Engineer: The target is a polymerase nucleotidyl transferase domain-containing protein from the Parcubacteria group: MTLEELKYKTESVFDKYPIKYAGVFGSFARGEEKSDSDVDIMIDYYRPFSLLDLIGLENNLKDLLQKKVDVVTENGASKYMKPNMLRDLKVFYGSR

The starting minibinder is: MIVVKVPKEEVLSKFKKFLGEEFEEYKEFLEEAFKEFPENEILEFELDDIGLLAGKSKDGSFYIAVQDEELYEARKDKIEKLLEILEENQ

Predicted complex (target, then binder):
Amino acid sequence: MTLEELKYKTESVFDKYPIKYAGVFGSFARGEEKSDSDVDIMIDYYRPFSLLDLIGLENNLKDLLQKKVDVVTENGASKYMKPNMLRDLKVFYGSR
Amino acid sequence: MIVVKVPKEEVLSKFKKFLGEEFEEYKEFLEEAFKEFPENEILEFELDDIGLLAGKSKDGSFYIAVQDEELYEARKDKIEKLLEILEENQ
Repeated sequence: MTLEELKYKTESVFDKYPIKYAGVFGSFARGEEKSDSDVDIMIDYYRPFSLLDLIGLENNLKDLLQKKVDVVTENGASKYMKPNMLRDLKVFYGSR
Repeated sequence: MIVVKVPKEEVLSKFKKFLGEEFEEYKEFLEEAFKEFPENEILEFELDDIGLLAGKSKDGSFYIAVQDEELYEARKDKIEKLLEILEENQ
């Protein structure tokens, strides 16, 4: 699955939520994904946005893509991990 | 993410159990954050370099979520300890 295909398939799901941006990181962003790899997605959002909304977004993406999806919020990523995530980040929805 | 539902009255004691003596560094922050928590918001925070989210459920309990579990092996034992504590008496 290319980044363009990811963008095209997921746009309607992201449109349902107050998402500022979404980007891929990790193995998918580096072109190193395997068939069973997670799709790692970082987001930021506009308030109000609840944890249940975030869980719902993640589940909708999992159902849509038929893959493991892990959604991480930019501000909730630990200071230990965030530099690595941002280094690989490829935004495909909205703008950072 | 990995999400655990925790009764309101158990949240601070479970974080205290996880942090041990370090709890005093986080105590004022945690007490204020969980005292008057808005239902339609996410609390984004960090304990011992573990990225965490909290959200309030309809019944007044809290969802606690771990975002970093899959990205670092050096934190895996600490994350597993936290999850075990959060899940106690569930």

Analyst: All structures and binding changes here are computed predictions, not lab measurements.

Engineer: Would E46I, G51S and Y72F be a step backward for this binder?

Analyst: Yes, predicted binding worsens, so the starting design remains the current lead. Binder Glu46, on the second strand, lies against target Ser78 and Lys79 and hydrogen-bonds to the latter's backbone. Isoleucine cannot make that bond and only grazes the loop. That loss may outweigh Ser51's new bonds to the backbone of target Gly76 and Ser78. Binder position 72 has no lasting contact either way.

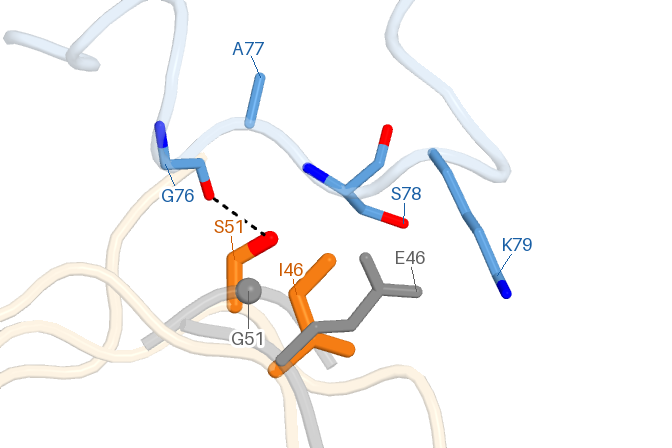
E46I and G51S near target Gly76, Ser78 and Lys79, with old side chains gray, new ones orange and target residues blue. Here and below, any dashes link polar atoms that lie close in one sampled model; the text goes by what most predictions agree on, which may be fewer bonds.

Engineer: Should the variant with I42V, E44D, D49R and E70I be considered a downgrade?

Analyst: Yes, a large predicted downgrade. The binder's smaller Val42 loses target Leu54, while the shorter Asp44 keeps hydrogen bonds to target Tyr45 and Thr73 but no longer bonds to the Gly76 backbone. The binder's N-terminal contacts with target Ile55 and Glu58 also go. Arg49 gains a backbone bond to target Ser78, and Ile70 meets target Phe25 and Met85. Reduced reach is a plausible cause, though no edit is isolated.

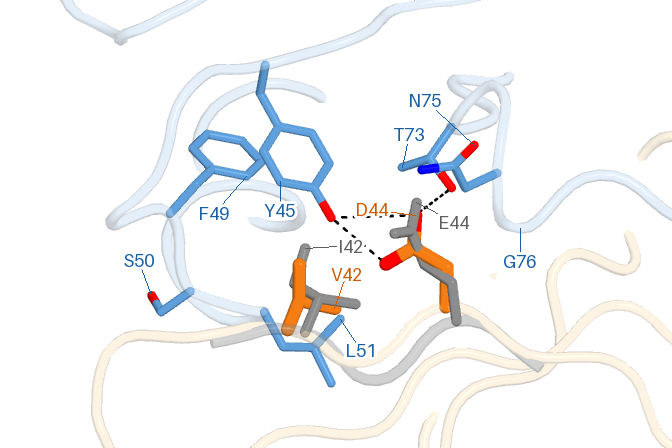
I42V and E44D beside target Tyr45, Phe49, Leu51, Thr73 and Gly76.

Engineer: Where does D68V land relative to the current lead?

Analyst: Above it in the predictions, so D68V is carried forward. In its binder loop, Asp68 only brushes target Ser78, Met81 and Met85, whereas Val68 rests against target Asp70. Removing a negative charge probably lets this loop settle beside an acidic residue. Binder Leu53 also gains contact with target Thr73, and binder Glu70 with target Gly26.

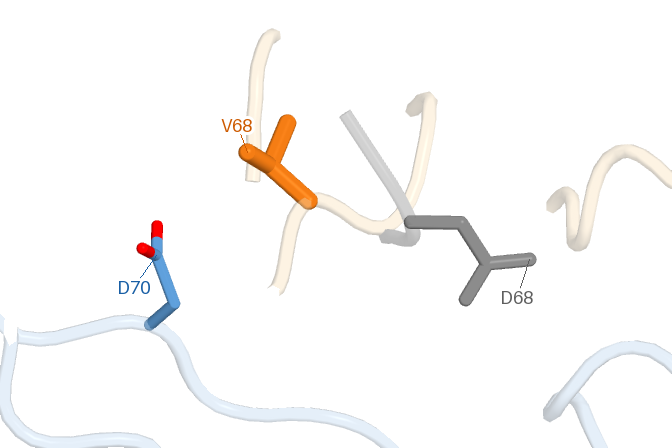
D68V beside target Asp70, with the old binder laid onto the new pose.

Engineer: Is binding enhanced by N40D, D49K and L71Y?

Analyst: Yes, predicted binding is enhanced, and all three loop edits join the current lead. Binder Leu71 touches target Met81, but the larger tyrosine spreads across Asn84 and Met85 too. Binder Asp40 keeps the backbone pairing with target Phe49 and adds contact with Pro48. Lys49 meets target Ser78 and Tyr80 just as aspartate does. The ring's broader coverage may help, but the gain belongs to the set.

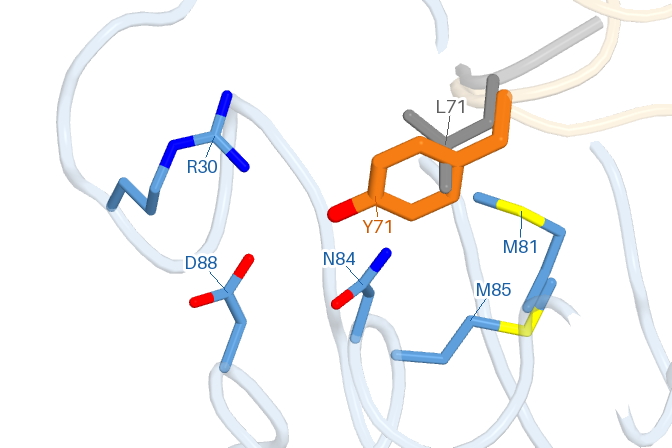
L71Y among target Arg30, Met81, Asn84, Met85 and Asp88.

Engineer: What do P38K, A54G and E69S do to the strength of the complex?

Analyst: Nothing notable is predicted, so they are not kept. Binder position 38 has no stable target contact, and position 54 only skims target Leu51 with either residue. In the binder loop, Ser69 retains target Phe25 while trading Val72 and Met85 for target Asp40. The backbone pairing with target Phe49 moves from binder Asp40 to Ile42, so gains and losses may cancel.

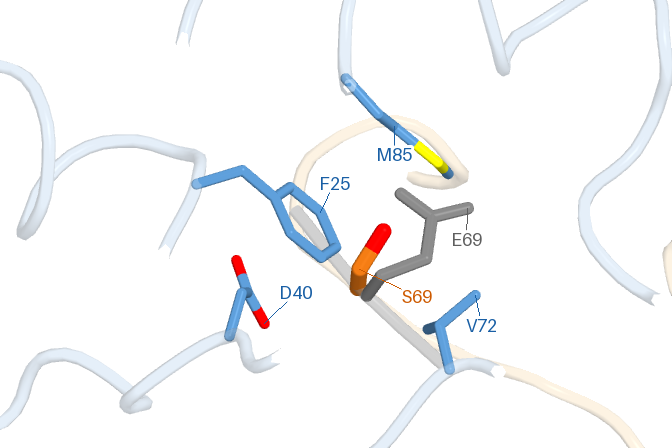
E69S near target Phe25, Asp40, Val72 and Met85.

Engineer: Is complex formation favoured or disfavoured by P38K, E69S and A74P?

Analyst: Neither, as modelled, and the current lead stands. Binder loop positions 38 and 74 do not engage the target before or after. Ser69 again holds target Phe25 and releases Val72 and Met85, while binder Tyr72 picks up target Met81 and Met85, perhaps compensating.

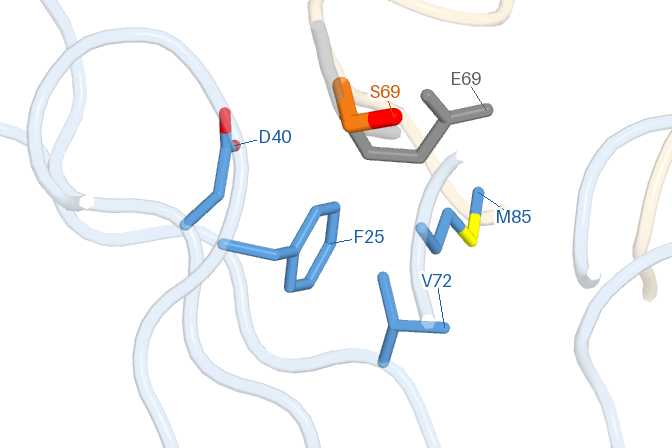
E69S with target Phe25, Asp40, Val72 and Met85.

Engineer: Would Y63E be a step backward?

Analyst: Yes, predicted binding worsens sharply. Tyr63, on the binder's fourth strand, lies against target Leu52. With glutamate there, the binder cannot be placed reliably, so its new contacts are unknown. A charged side chain is probably a poor substitute for an aromatic ring against this hydrophobic stretch of helix.

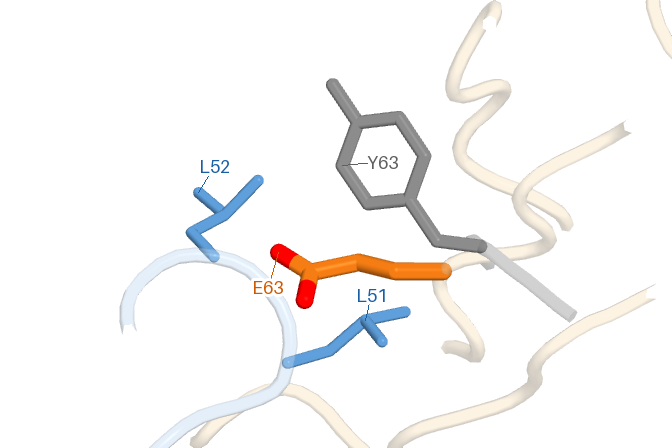
Y63E beside target Leu51 and Leu52.

Engineer: Does the variant with E39N, E70K and R75E count as a downgrade?

Analyst: Yes, a predicted downgrade. Binder Glu70 forms a salt bridge with target Arg30 and a hydrogen bond to the Ser27 backbone. Lysine loses both, only grazing target Asp38 and Asp40. Glu75 gives up the arginine's contact with target Met81, and Asn39 loses a faint touch on target Ser50. Either charge reversal in these binder loop positions could contribute.

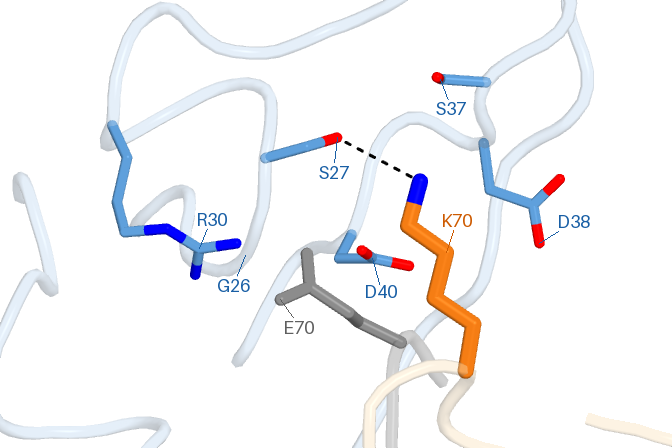
E70K near target Ser27, Arg30, Asp38 and Asp40.

Engineer: Where does the combination of M1F, E46M and K49H land?

Analyst: Far below the current lead in the predictions, and in a different pose. Binder Met1 sits against target Leu54 and Glu58, whereas Phe1 ends up at target Ser50 and Asn75. Met46 and His49 lose the binder's hold on the target loop from Ser78 to Tyr80. Disturbing both regions together may explain the shift.

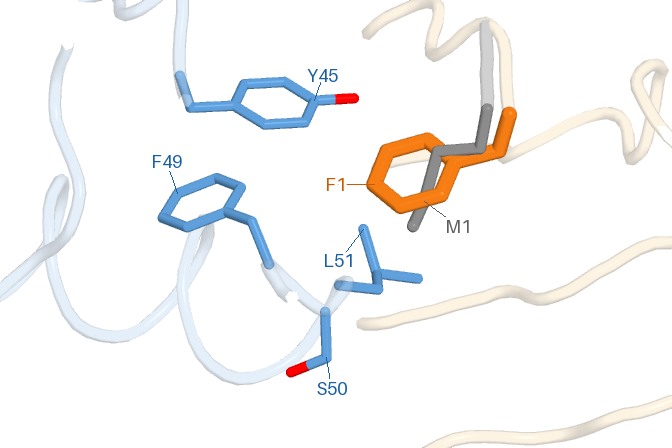
M1F near target Tyr45, Phe49, Ser50 and Leu51, with the old binder laid onto the new pose.

Engineer: Is binding enhanced by I42F, L53H, G55V and Y71I?

Analyst: No, predicted binding is greatly diminished, and no trustworthy arrangement emerges. In the current lead, Ile42 and Leu53 press against target Leu51, with binder Gly55 just in reach. Extra bulk and a polar histidine could disrupt that close hydrophobic fit. Y71I also removes the ring covering target Met81, Asn84 and Met85, so the blame cannot be apportioned.

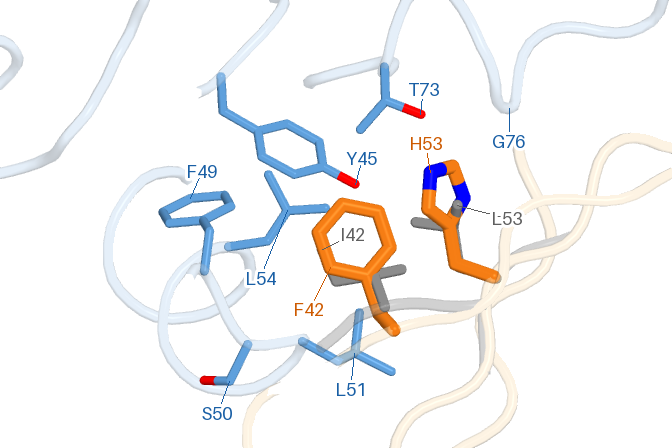
I42F and L53H near target Tyr45, Leu51, Leu54 and Thr73, with the variant laid onto the earlier design's pose.

Engineer: What does A74P alone do to the strength of the complex?

Analyst: Nothing notable is predicted, and it is not kept. Neither alanine nor proline makes lasting target contact here, and the binder loop appears to tolerate the more restricted backbone.

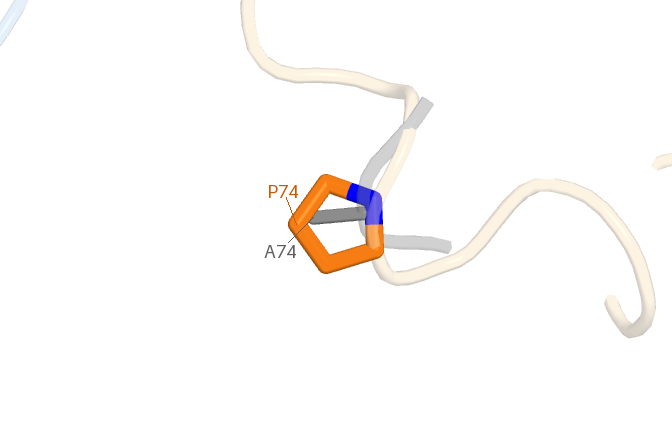
A74P, with no target residue close enough to be drawn.

Engineer: Is complex formation favoured or disfavoured by E69S alone?

Analyst: Neither; modelled formation is essentially unaffected, and the current lead stays. Serine keeps target Phe25 but lacks glutamate's reach to Val72 and Met85, suggesting those contacts are dispensable at this position. Meanwhile, target Met81 passes from binder Tyr71 to Tyr72.

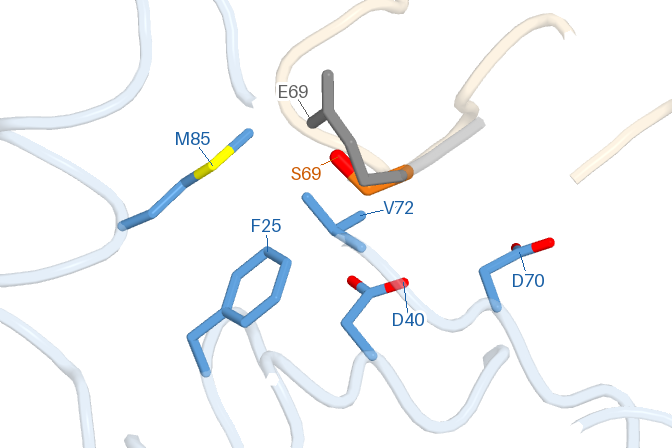
E69S near target Phe25, Asp40, Asp70, Val72 and Met85.

Engineer: Would Y26E, F37L, P38K and E69S together be a step backward?

Analyst: No, a predicted step forward, and all four enter the current lead. Binder position 26, in the second helix, and loop positions 37 and 38 have no stable target contact before or after. Ser69 keeps only target Phe25, and binder Tyr72 gains target Met85. The contacts do not really explain the gain. Since earlier variants with P38K or E69S come out level, an indirect effect of Y26E or F37L is possible, but neither is isolated.

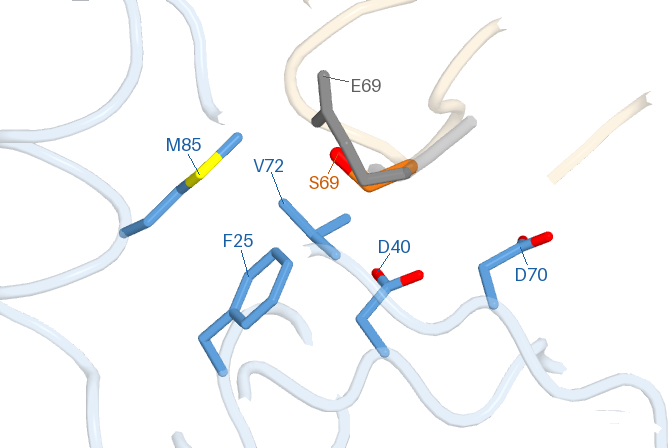
E69S beside target Phe25, Asp40, Asp70, Val72 and Met85.

Engineer: Should V3I, Y63L, A65N and Q67L be considered a downgrade?

Analyst: Yes, a predicted downgrade. Binder Gln67 hydrogen-bonds to the backbone of target Thr73 and Gly76; leucine has no side-chain amide and keeps only the contact with target Val72. On the binder's fourth strand, Leu63 scarcely reaches target Leu52, and the polar Asn65 loses alanine's contact with target Leu51. Ile3 touches target Leu51 as well as Ile55, apparently too little to compensate.

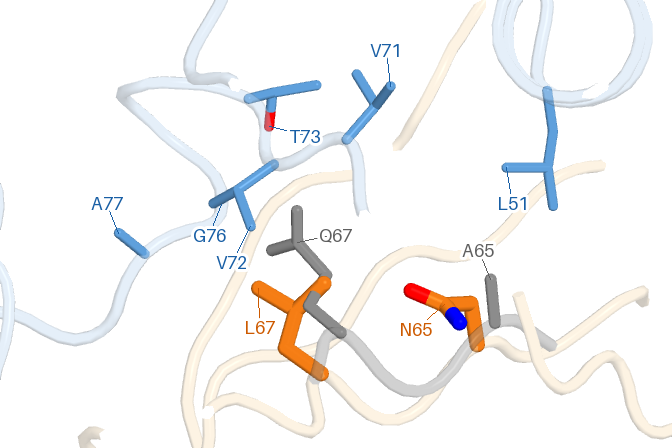
Q67L and A65N near target Leu51, Val72, Thr73 and Gly76.

Engineer: Where does the variant with E41Y, K49G and E87R land?

Analyst: On par with the current lead in the predictions, so it is not adopted. Binder Tyr41 leans on target Arg47, replacing glutamate's glancing contacts nearby. Gly49 loses target Tyr80 but keeps the backbone bond to Ser78, which needs no binder side chain. Position 87, in the binder's third helix, stays unengaged. The packing changes may offset each other.

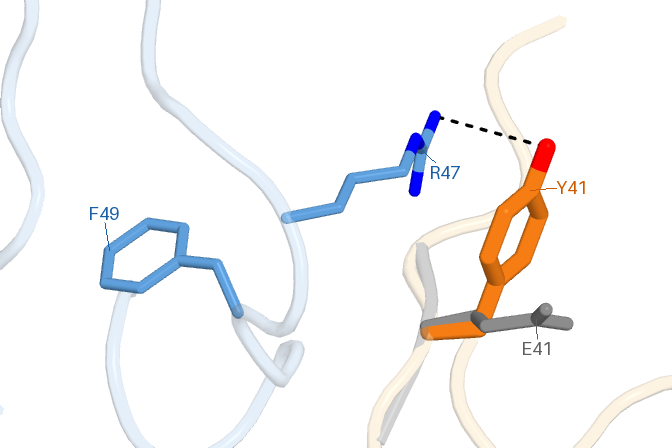
E41Y beside target Arg47 and Phe49.

Engineer: Is binding enhanced by M1P, E21D, S69A and Y71I?

Analyst: No, predicted binding is diminished. In the current lead, Tyr71 touches target Phe25, Gly26, Asn84 and Met85 and hydrogen-bonds to Arg30 and Asp88. Isoleucine, lacking both ring and hydroxyl, meets only target Met81 and Met85. Pro1 loses methionine's packing along target Leu54, Ile55 and Glu58. Both losses are plausible causes, since Ala69 still meets target Phe25 and binder position 21 has no steady contact.

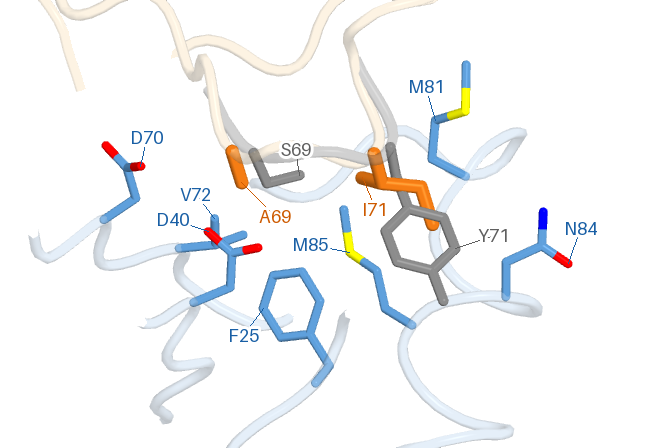
Y71I and S69A near target Phe25, Met81, Asn84 and Met85.

Engineer: What does E70K alone do to the strength of the complex?

Analyst: It is predicted to weaken it. Binder Glu70's salt bridge with target Arg30 and its bond to the Ser27 backbone disappear, and lysine finds no stable partner. Binder Gln67 also loses its bonds to the target backbone. Although target Asp40 puts a like charge near Glu70, the glutamate's favourable interactions seem to outweigh that repulsion.

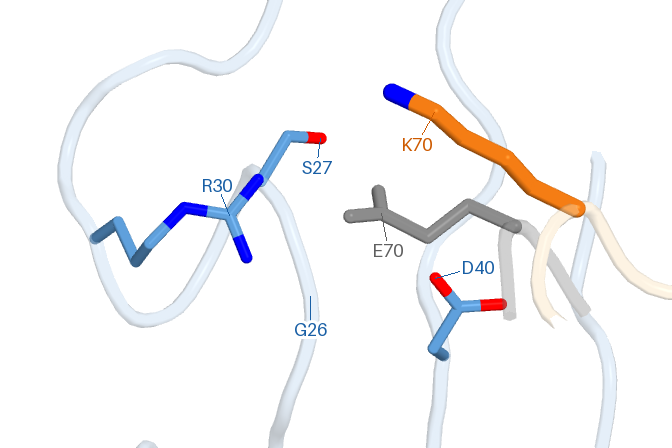
E70K near target Gly26, Ser27, Arg30 and Asp40.

Engineer: Which design is best overall?

Analyst: The current lead, carrying Y26E, F37L, P38K, N40D, D49K, D68V, E69S and L71Y. It has a confidently modelled interface and is predicted to bind far better than the start: MIVVKVPKEEVLSKFKKFLGEEFEEEKEFLEEAFKELKEDEILEFELDKIGLLAGKSKDGSFYIAVQVSEYYEARKDKIEKLLEILEENQ

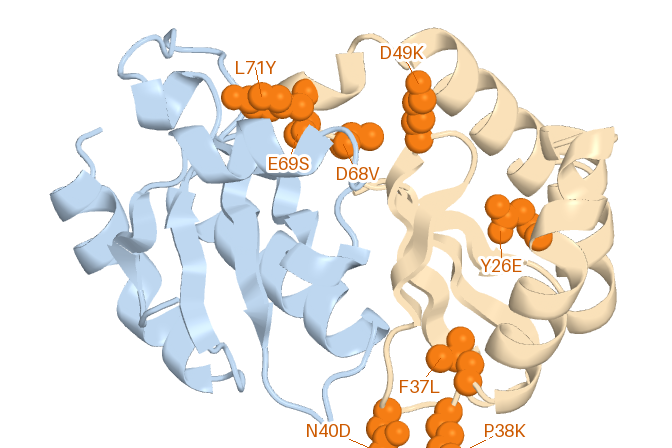
The whole final complex, with the target pale blue, the binder pale orange and side chains that differ from the start as orange spheres.

Engineer: What does this target want from a binder?

Analyst: The predictions favour hydrophobic cover over target Leu51, Leu52, Leu54 and Ile55, supplied by binder Met1, Val3, Ile42, Leu53, Tyr63 and Ala65. Alongside it, they favour long polar side chains, binder Glu44, Glu46 and Gln67, that hydrogen-bond to the target backbone between Thr73 and Lys79.

In the binder loop after Gln67, they favour an uncharged valine at 68 beside target Asp70, glutamate at 70 facing target Arg30, and tyrosine at 71 for both packing and hydrogen bonding. Binder positions 69 and 74 appear more tolerant.

Single edits argue against glutamate at binder position 63, aspartate at 68 and lysine at 70. With less certainty, because the edits come in groups, the predictions also discourage crowding target Leu51, replacing binder Met1 or Tyr71, and shortening or removing the polar groups that reach the target backbone.